# Substitutions in a minibinder against ribosomal silencing factor RsfS

Target, RsfS from Gammaproteobacteria: MMINEVKDKLMEALDEVKAINPVAFDVEGLVSYADWVVIASATSNPHLKAMVRKSEEAMLKAGIKPIGIEGNNGSSEWILIDFGDIVLHLFTEEKRDFYNLEKLFVRAD

Starting binder: QNVVYILLELISNIYERQDPEYAKKATRKINELIEENGLSEPMKMAIFIVLQVVKLRLIAAGKITEEDFQ

Backbone model:
């Protein structure tokens, strides 16, 4: 399966679990460690956890296991799931707005 | 803009080289560029989020330790 098709399957999974505003950034040529960065928001901590489970399930069906999973302690306001060529960042809405990580991946002009 | 591309390139080089001494030097340079260019706190944290991806991947592979990034 081509990586763009895998990225699309991840986006479908996020939509199925009702992720808020999932967006995929083509980062090939910006960074060397991945092809896609996917960012999505959750409405609550339980929703964040459901998004993690759904994402892992969908990627496993594509034959992809996470290299690592990282989250902030206490409130789980940001979770990083490293799938290799695809990197997934899940945030609560407030923390997504604050970090504005997406701004790093907007190409000039 | 230009400094963001330089920072992303430094982070990519940390990943590509997989060398503890380079990681130390590049991390210092990242911090210097952030300070010299007056990047906002949200932007600084966004850069560190990106760096965290590379850090965790290389630590998991046994190539680099936590100390090599500070």
């Amino acid at each position: 399966m081509m990586i763009n098709e895998v990225k699309d399957k991840l986006m479908e999974a996020l939509d199925e679990v009702k992720a808020i505003n999932p967006v995929a950034f083509d980062v090939e040529g910006l960074v060397s460690y991945a092809d896609w960065v996917v960012i999505a928001s959750a409405t609550s901590n339980p929703h964040l956890k459901a998004m993690v489970r759904k994402s892992e399930e969908a990627m496993l069906k594509a034959g992809i296991k996470p290299i690592g999973i990282e989250g902030n302690n206490g409130s789980s306001e940001w979770i990083l799931i490293d799938f290799g060529d695809i990197v997934l960042h899940l945030f609560t809405e407030e923390k997504r707005d604050f970090y504005n990580l997406e701004k790093l991946f907007v190409r000039a002009d | 803009q230009n400094v963001v591309y330089i920072l992303l390139e430094l982070i990519s080089n940390i990943y590509e080289r997989q060398d503890p001494e380079y990681a130390k030097k590049a991390t210092r340079k990242i911090n210097e560029l952030i300070e010299e260019n007056g990047l906002s706190e949200p932007m600084k944290m966004a850069i560190f989020i990106v760096l965290q991806v590379v850090k965790l991947r290389l630590i998991a592979a046994g190539k680099i330790t936590e100390e090599d990034f500070q």

Every structure and binding outcome here comes from computation rather than experiment.

## Ile11 to Val, Tyr15 to Leu, Ile49 to Tyr

Q: Binder Ile11 grazes target Tyr33, binder Tyr15 meets target Ser32 and Tyr33, and binder Ile49 nestles among target Trp78, Phe91, Tyr99 and Leu101. Would predicted binding be better or worse with Val, Leu and Tyr, respectively?

A: Far worse, with no reliable placement on the target. Tyrosine may overfill the hydrophobic pocket, but the substitutions cannot be judged separately. The starting binder remains the current lead.

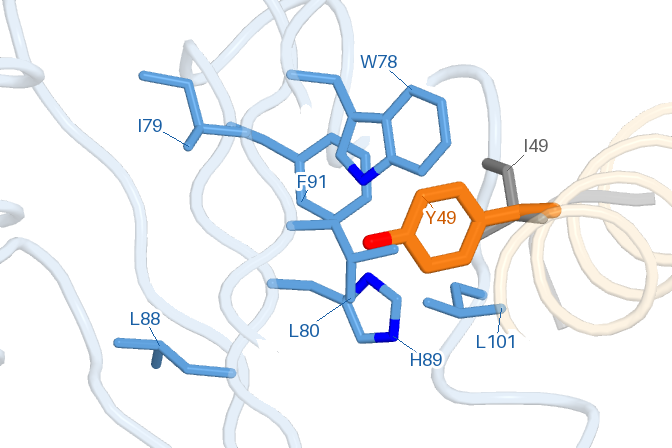
Ile49 to Tyr, overlaid on the earlier pose near target Trp78, Phe91 and Leu101, with the old side chain gray, the new one orange and target residues blue. These views use one predicted model apiece and draw its polar contacts as dashes; the text counts only contacts that most of the models share.

## Ala60 to Lys

Q: Binder Ala60, on helix 3, has no lasting target contact. Is the binder predicted to be weaker or stronger with Lys?

A: Stronger. Lys60 hydrogen-bonds to the backbone of target Ile67, and binder Arg57 adds close contact with target Asp82. The longer side chain probably reaches a partner that alanine cannot. This candidate becomes the current lead.

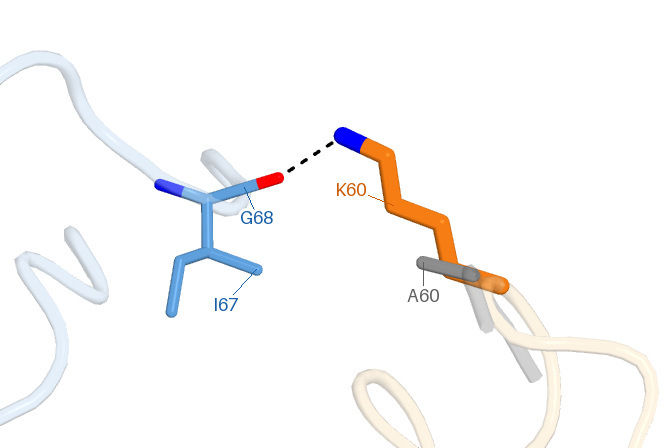
Ala60 to Lys beside target Ile67 and Gly68.

## Leu56 to Met

Q: Binder Leu56 rests against target Glu70. Does Met compromise predicted recognition?

A: No, it is about the same. Met56 touches target Gly68 and Leu80 instead, apparently an even trade. The current lead keeps Leu56.

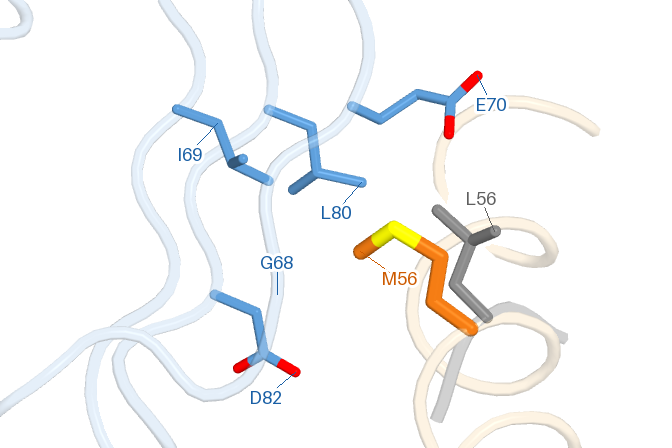
Leu56 to Met near target Gly68, Glu70 and Leu80.

## Arg57 to Val

Q: Binder Arg57 forms a salt bridge with target Asp82 and hydrogen-bonds to the backbones of target Tyr33 and Gly84. Does the Val variant lose predicted affinity?

A: Yes, by a large margin, and no credible complex emerges. Short, nonpolar valine can supply none of those side-chain bonds, suggesting that arginine is an anchor. Arg57 stays.

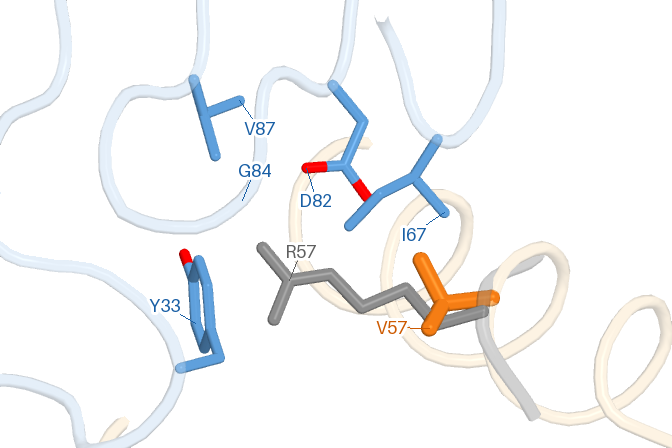
Arg57 to Val, overlaid on the earlier pose near target Tyr33, Asp82 and Gly84.

## Tyr5 to Arg

Q: Binder Tyr5, on helix 1, touches target Leu30 and Ala108 and hydrogen-bonds to the latter's backbone. Would predicted binding be better or worse with Arg?

A: Neither, it should be similar. Arg5 finds no lasting partner. Elsewhere, binder Lys60 settles against target Ile67, while binder Arg57 loses some contact with target Asp82. The tyrosine seems dispensable, though the current lead retains it.

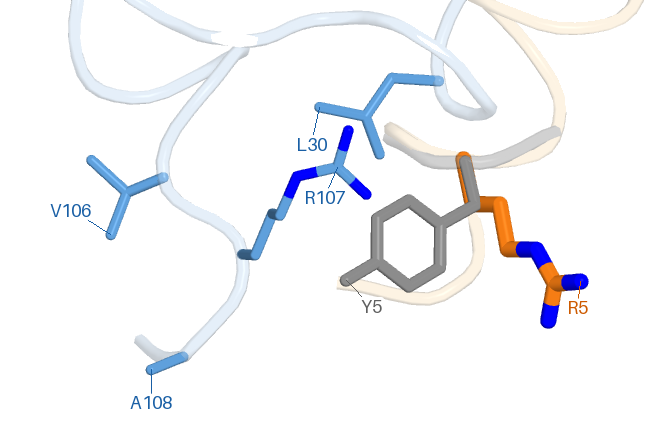
Tyr5 to Arg near target Leu30 and Ala108.

## Ala46 to Phe

Q: Binder Ala46, on helix 3, sits against target Leu101 and Leu104. Is modelled binding weaker or stronger with Phe?

A: Much weaker, with no dependable binding position. The helix probably lies too close to these leucines to admit a ring. Ala46 stays.

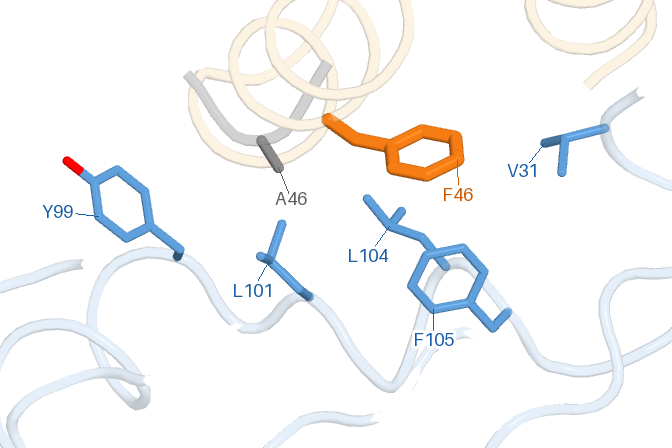
Ala46 to Phe near target Leu101 and Leu104.

## Ile47 to His

Q: Binder Ile47 leans on target Leu104. Does His compromise predicted recognition?

A: Yes, recognition suffers. His47 still touches that leucine, but a flat, polar ring is probably a poorer partner for it. The candidate is dropped.

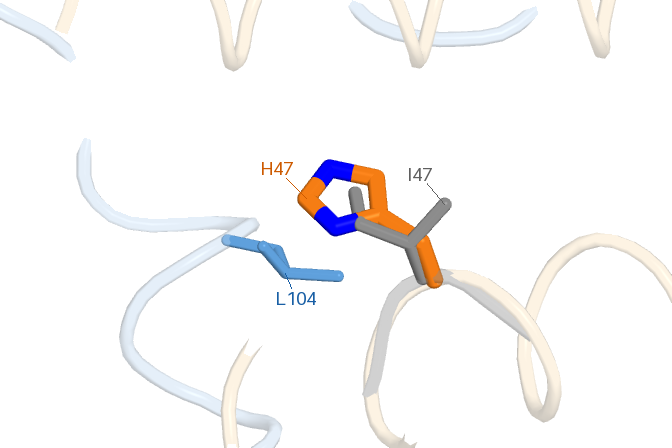
Ile47 to His beside target Leu104.

## Leu8 to Ile, Ser12 to Asp, Val54 to Thr

Q: In the current lead, Leu8 touches target Leu30 and Val31, Ser12 hydrogen-bonds to target Ser32, and Val54 meets target Tyr33. Is predicted affinity lost with Ile, Asp and Thr, respectively?

A: Yes, a great deal. Asp12 hydrogen-bonds to target Ser32 and touches Val31, but Ile8 only brushes target Val31 and Leu104, and Thr54 scarcely reaches target Tyr33. Binder Val4 also loses target Leu104. Looser hydrophobic packing may be responsible, and none of the substitutions is kept.

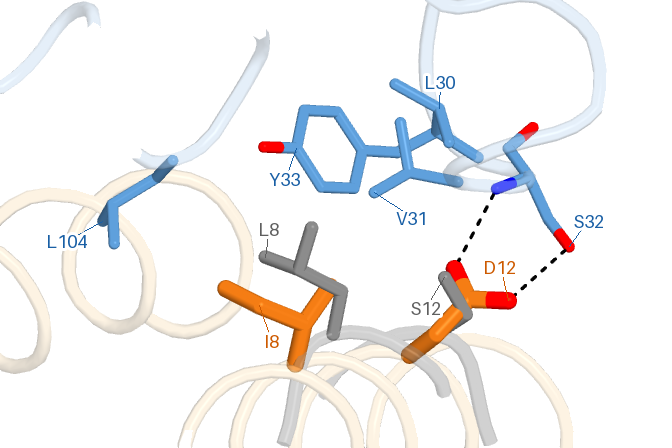
Ser12 to Asp and Leu8 to Ile near target Leu30, Val31 and Ser32.

## Glu16 to Tyr

Q: Binder Glu16 touches and hydrogen-bonds to target Ser32. Would predicted binding be better or worse with Tyr?

A: Worse. Tyr16 makes no persistent target contact, so the lost hydrogen bond is the likely cost. The current lead is unchanged.

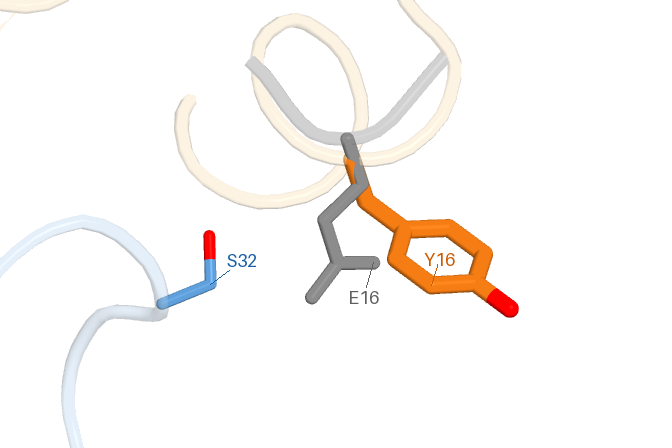
Glu16 to Tyr near target Ser32.

## Val50 to Ile

Q: Binder Val50 lies against target Tyr33 and Phe105. Is the Ile variant expected to bind more weakly or more strongly?

A: More weakly. Ile50 keeps those neighbors and adds target Leu101 and Leu104, but touching more need not mean fitting better. The extra carbon may crowd a snug site. Val50 stays.

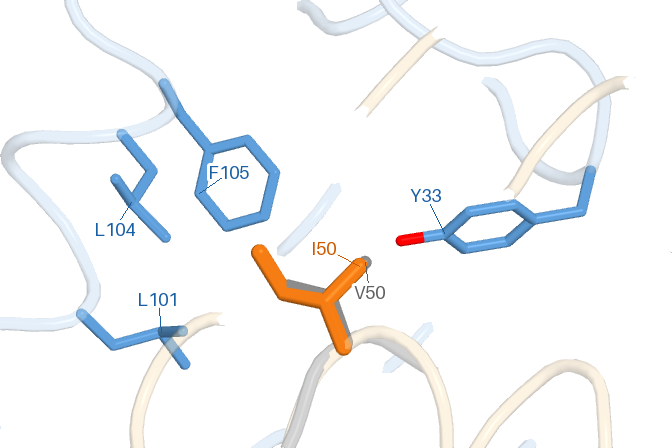
Val50 to Ile among target Tyr33, Leu101, Leu104 and Phe105.

## Ile47 to Met

Q: Binder Ile47 contacts target Leu104. Does Met compromise modelled recognition?

A: Yes. Met47 still reaches the leucine, but binder Met43 loses target Lys103, and binder Arg57 loses some contact with target Asp82. Hydrophobicity alone seems insufficient, and a long, flexible chain may seat the helix less well. The substitution is discarded.

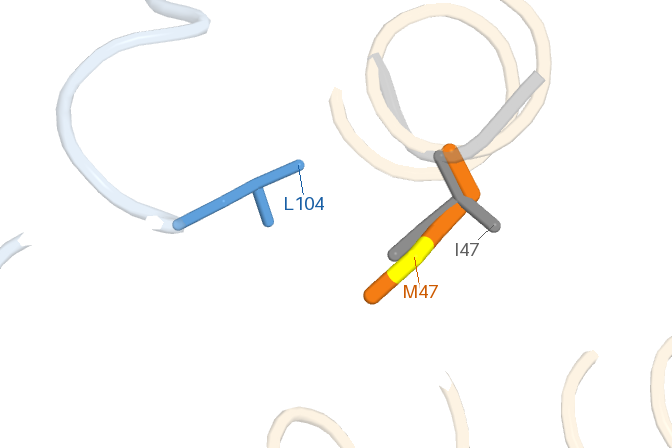
Ile47 to Met beside target Leu104.

## Ile47 to Val

Q: With Val replacing binder Ile47 against target Leu104, does the candidate lose predicted affinity?

A: No, it is roughly preserved, as is the contact. Valine shares isoleucine's compact, beta-branched shape, which may be what histidine and methionine lack. The current lead keeps Ile47.

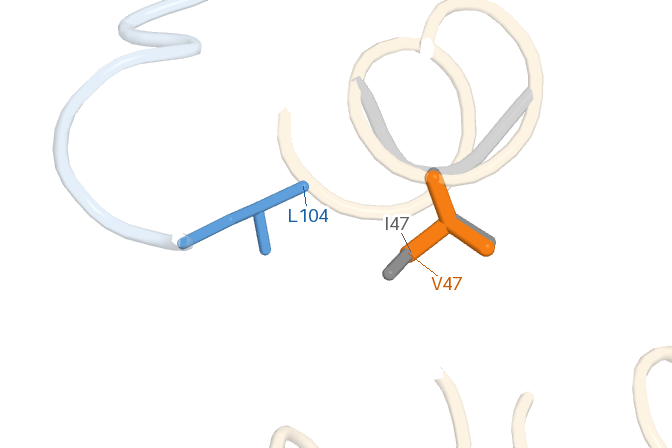
Ile47 to Val beside target Leu104.

## Val54 to Thr

Q: Binder Val54 presses against target Tyr33. Would predicted binding be better or worse with Thr alone?

A: Far worse. Thr54 still touches the tyrosine, so the contacts do not explain the drop. Exchanging a methyl for a hydroxyl may bury a polar group without a partner. This substitution could also account for much of the loss in the earlier candidate containing it. Val54 stays.

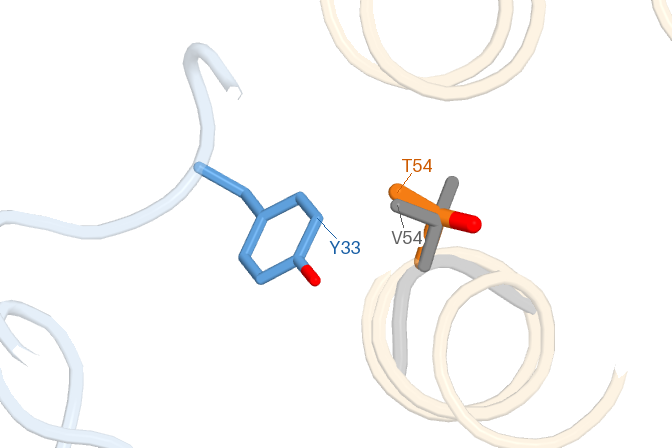
Val54 to Thr beside target Tyr33.

## Ile30 to Met, Ile49 to Val, Val50 to Pro

Q: Binder Ile30, on helix 2, has no regular target contact. Binder Ile49 meets target Trp78, Phe91, Tyr99 and Leu101, and binder Val50 meets target Tyr33 and Phe105. Is predicted binding weaker or stronger with Met, Val and Pro, respectively?

A: Much weaker. Met30 stays off the interface, Val49 loses target Phe91 and Tyr99, and Pro50 trades target Phe105 for Leu104. Binder Ser12, Met43 and Gln52 also shed contacts. An underfilled pocket and a proline-distorted helix are both plausible causes. Nothing carries forward.

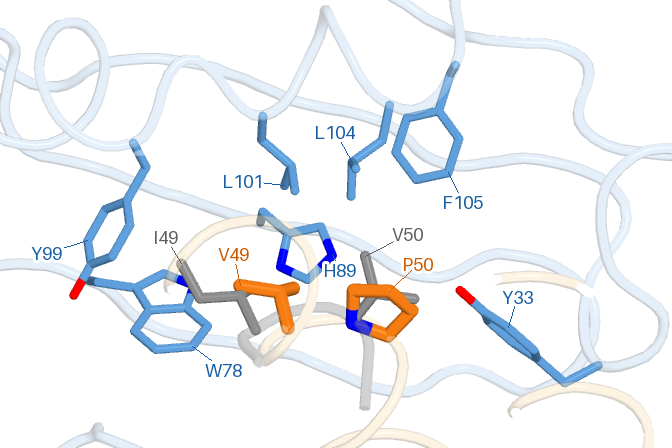
Ile49 to Val and Val50 to Pro near target Tyr33, Trp78, Leu101 and Phe105.

## Met43 to Phe, Ile49 to Leu, Arg57 to Glu

Q: Binder Met43 touches target Lys103 and Leu104, binder Ile49 fills the pocket by target Trp78, and binder Arg57 pairs with target Asp82. Do Phe, Leu and Glu, respectively, compromise predicted recognition?

A: Yes, severely, leaving no trustworthy complex. Glutamate would face the aspartate with a like charge, a suspect consistent with the Val57 result, though the other substitutions may contribute. The current lead stands.

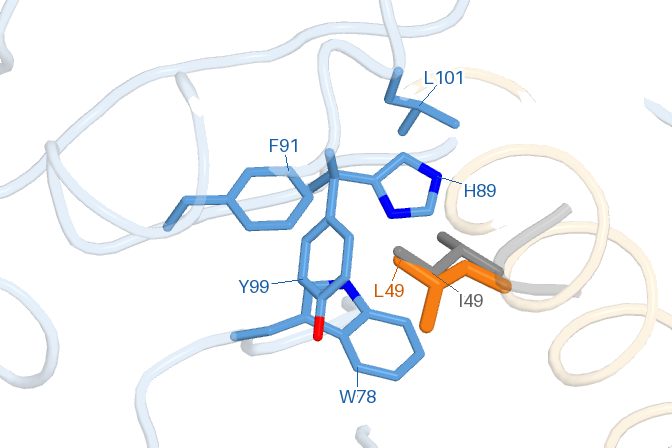
Ile49 to Leu, overlaid on the earlier pose near target Trp78, Phe91, Tyr99 and Leu101.

## Pro42 to Tyr, Ala46 to Ile, Ile49 to Thr

Q: Binder Pro42 touches target Phe98, binder Ala46 meets target Leu101 and Leu104, and binder Ile49 occupies the neighboring aromatic pocket. Is predicted affinity lost with Tyr, Ile and Thr, respectively?

A: Yes, heavily, and the binder's placement is uncertain. Bulk at 46 and polarity at 49 could each hurt, but their effects are not separated. The candidate is set aside.

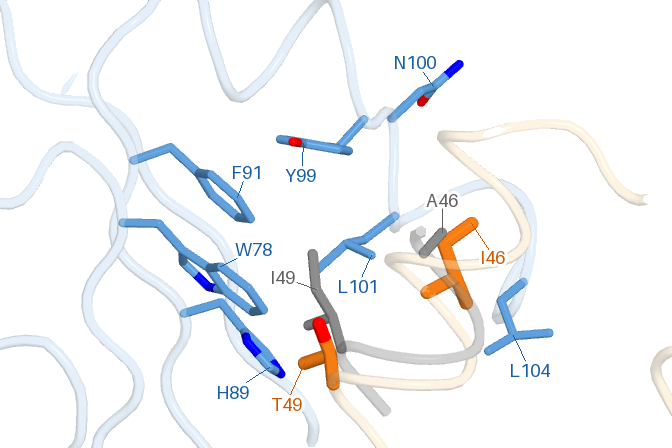
Ile49 to Thr and Ala46 to Ile near target Trp78, Phe91, Leu101 and Leu104.

## Val4 to Ile, Ile6 to Gln, Glu16 to Asp

Q: On binder helix 1, Val4 touches target Leu104, Ile6 has no stable target contact, and Glu16 hydrogen-bonds to target Ser32. Would predicted binding be better or worse with Ile, Gln and Asp, respectively?

A: Better. Ile4 still meets the leucine, Gln6 remains off the interface, and Asp16 keeps a hydrogen bond to the serine while resting on it less. These contacts do not explain the gain, and no single substitution can be credited. This candidate becomes the current lead.

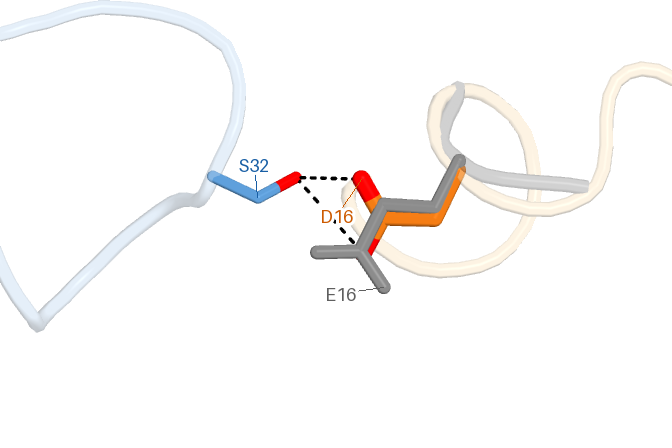
Glu16 to Asp beside target Ser32.

## What RsfS wants from a binder

The best design overall combines Val4 to Ile, Ile6 to Gln, Glu16 to Asp and Ala60 to Lys. It has a confidently modelled interface and is predicted to bind better than the start.

Final binder: QNVIYQLLELISNIYDRQDPEYAKKATRKINELIEENGLSEPMKMAIFIVLQVVKLRLIKAGKITEEDFQ

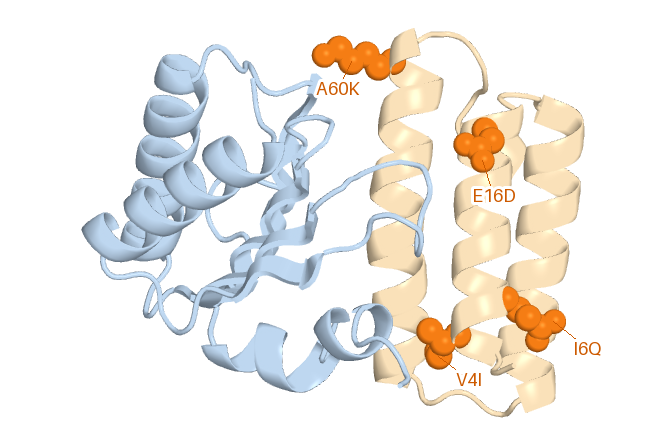
The final complex, with the target pale blue, the binder pale orange and side chains that differ from the start as orange spheres.

The predictions favor a closely fitted hydrophobic face on binder helix 3: small Ala46 against target Leu101 and Leu104, Ile or Val at 47 against target Leu104, and Val50 and Val54 against target Tyr33. Binder Ile49, in the pocket by target Trp78, also looks worth keeping, although it changes only alongside other residues.

Around that face, they favor polar side chains with specific partners: binder Arg57 for target Asp82 and nearby backbone, binder Lys60 for the backbone of target Ile67, and Glu or Asp at binder position 16 for target Ser32. Binder positions 5 and 56 appear more forgiving.

They disfavor extra bulk at binder positions 46 and 50, His or Met at 47, a hydroxyl at 54, Tyr at 16, and removing the arginine at 57.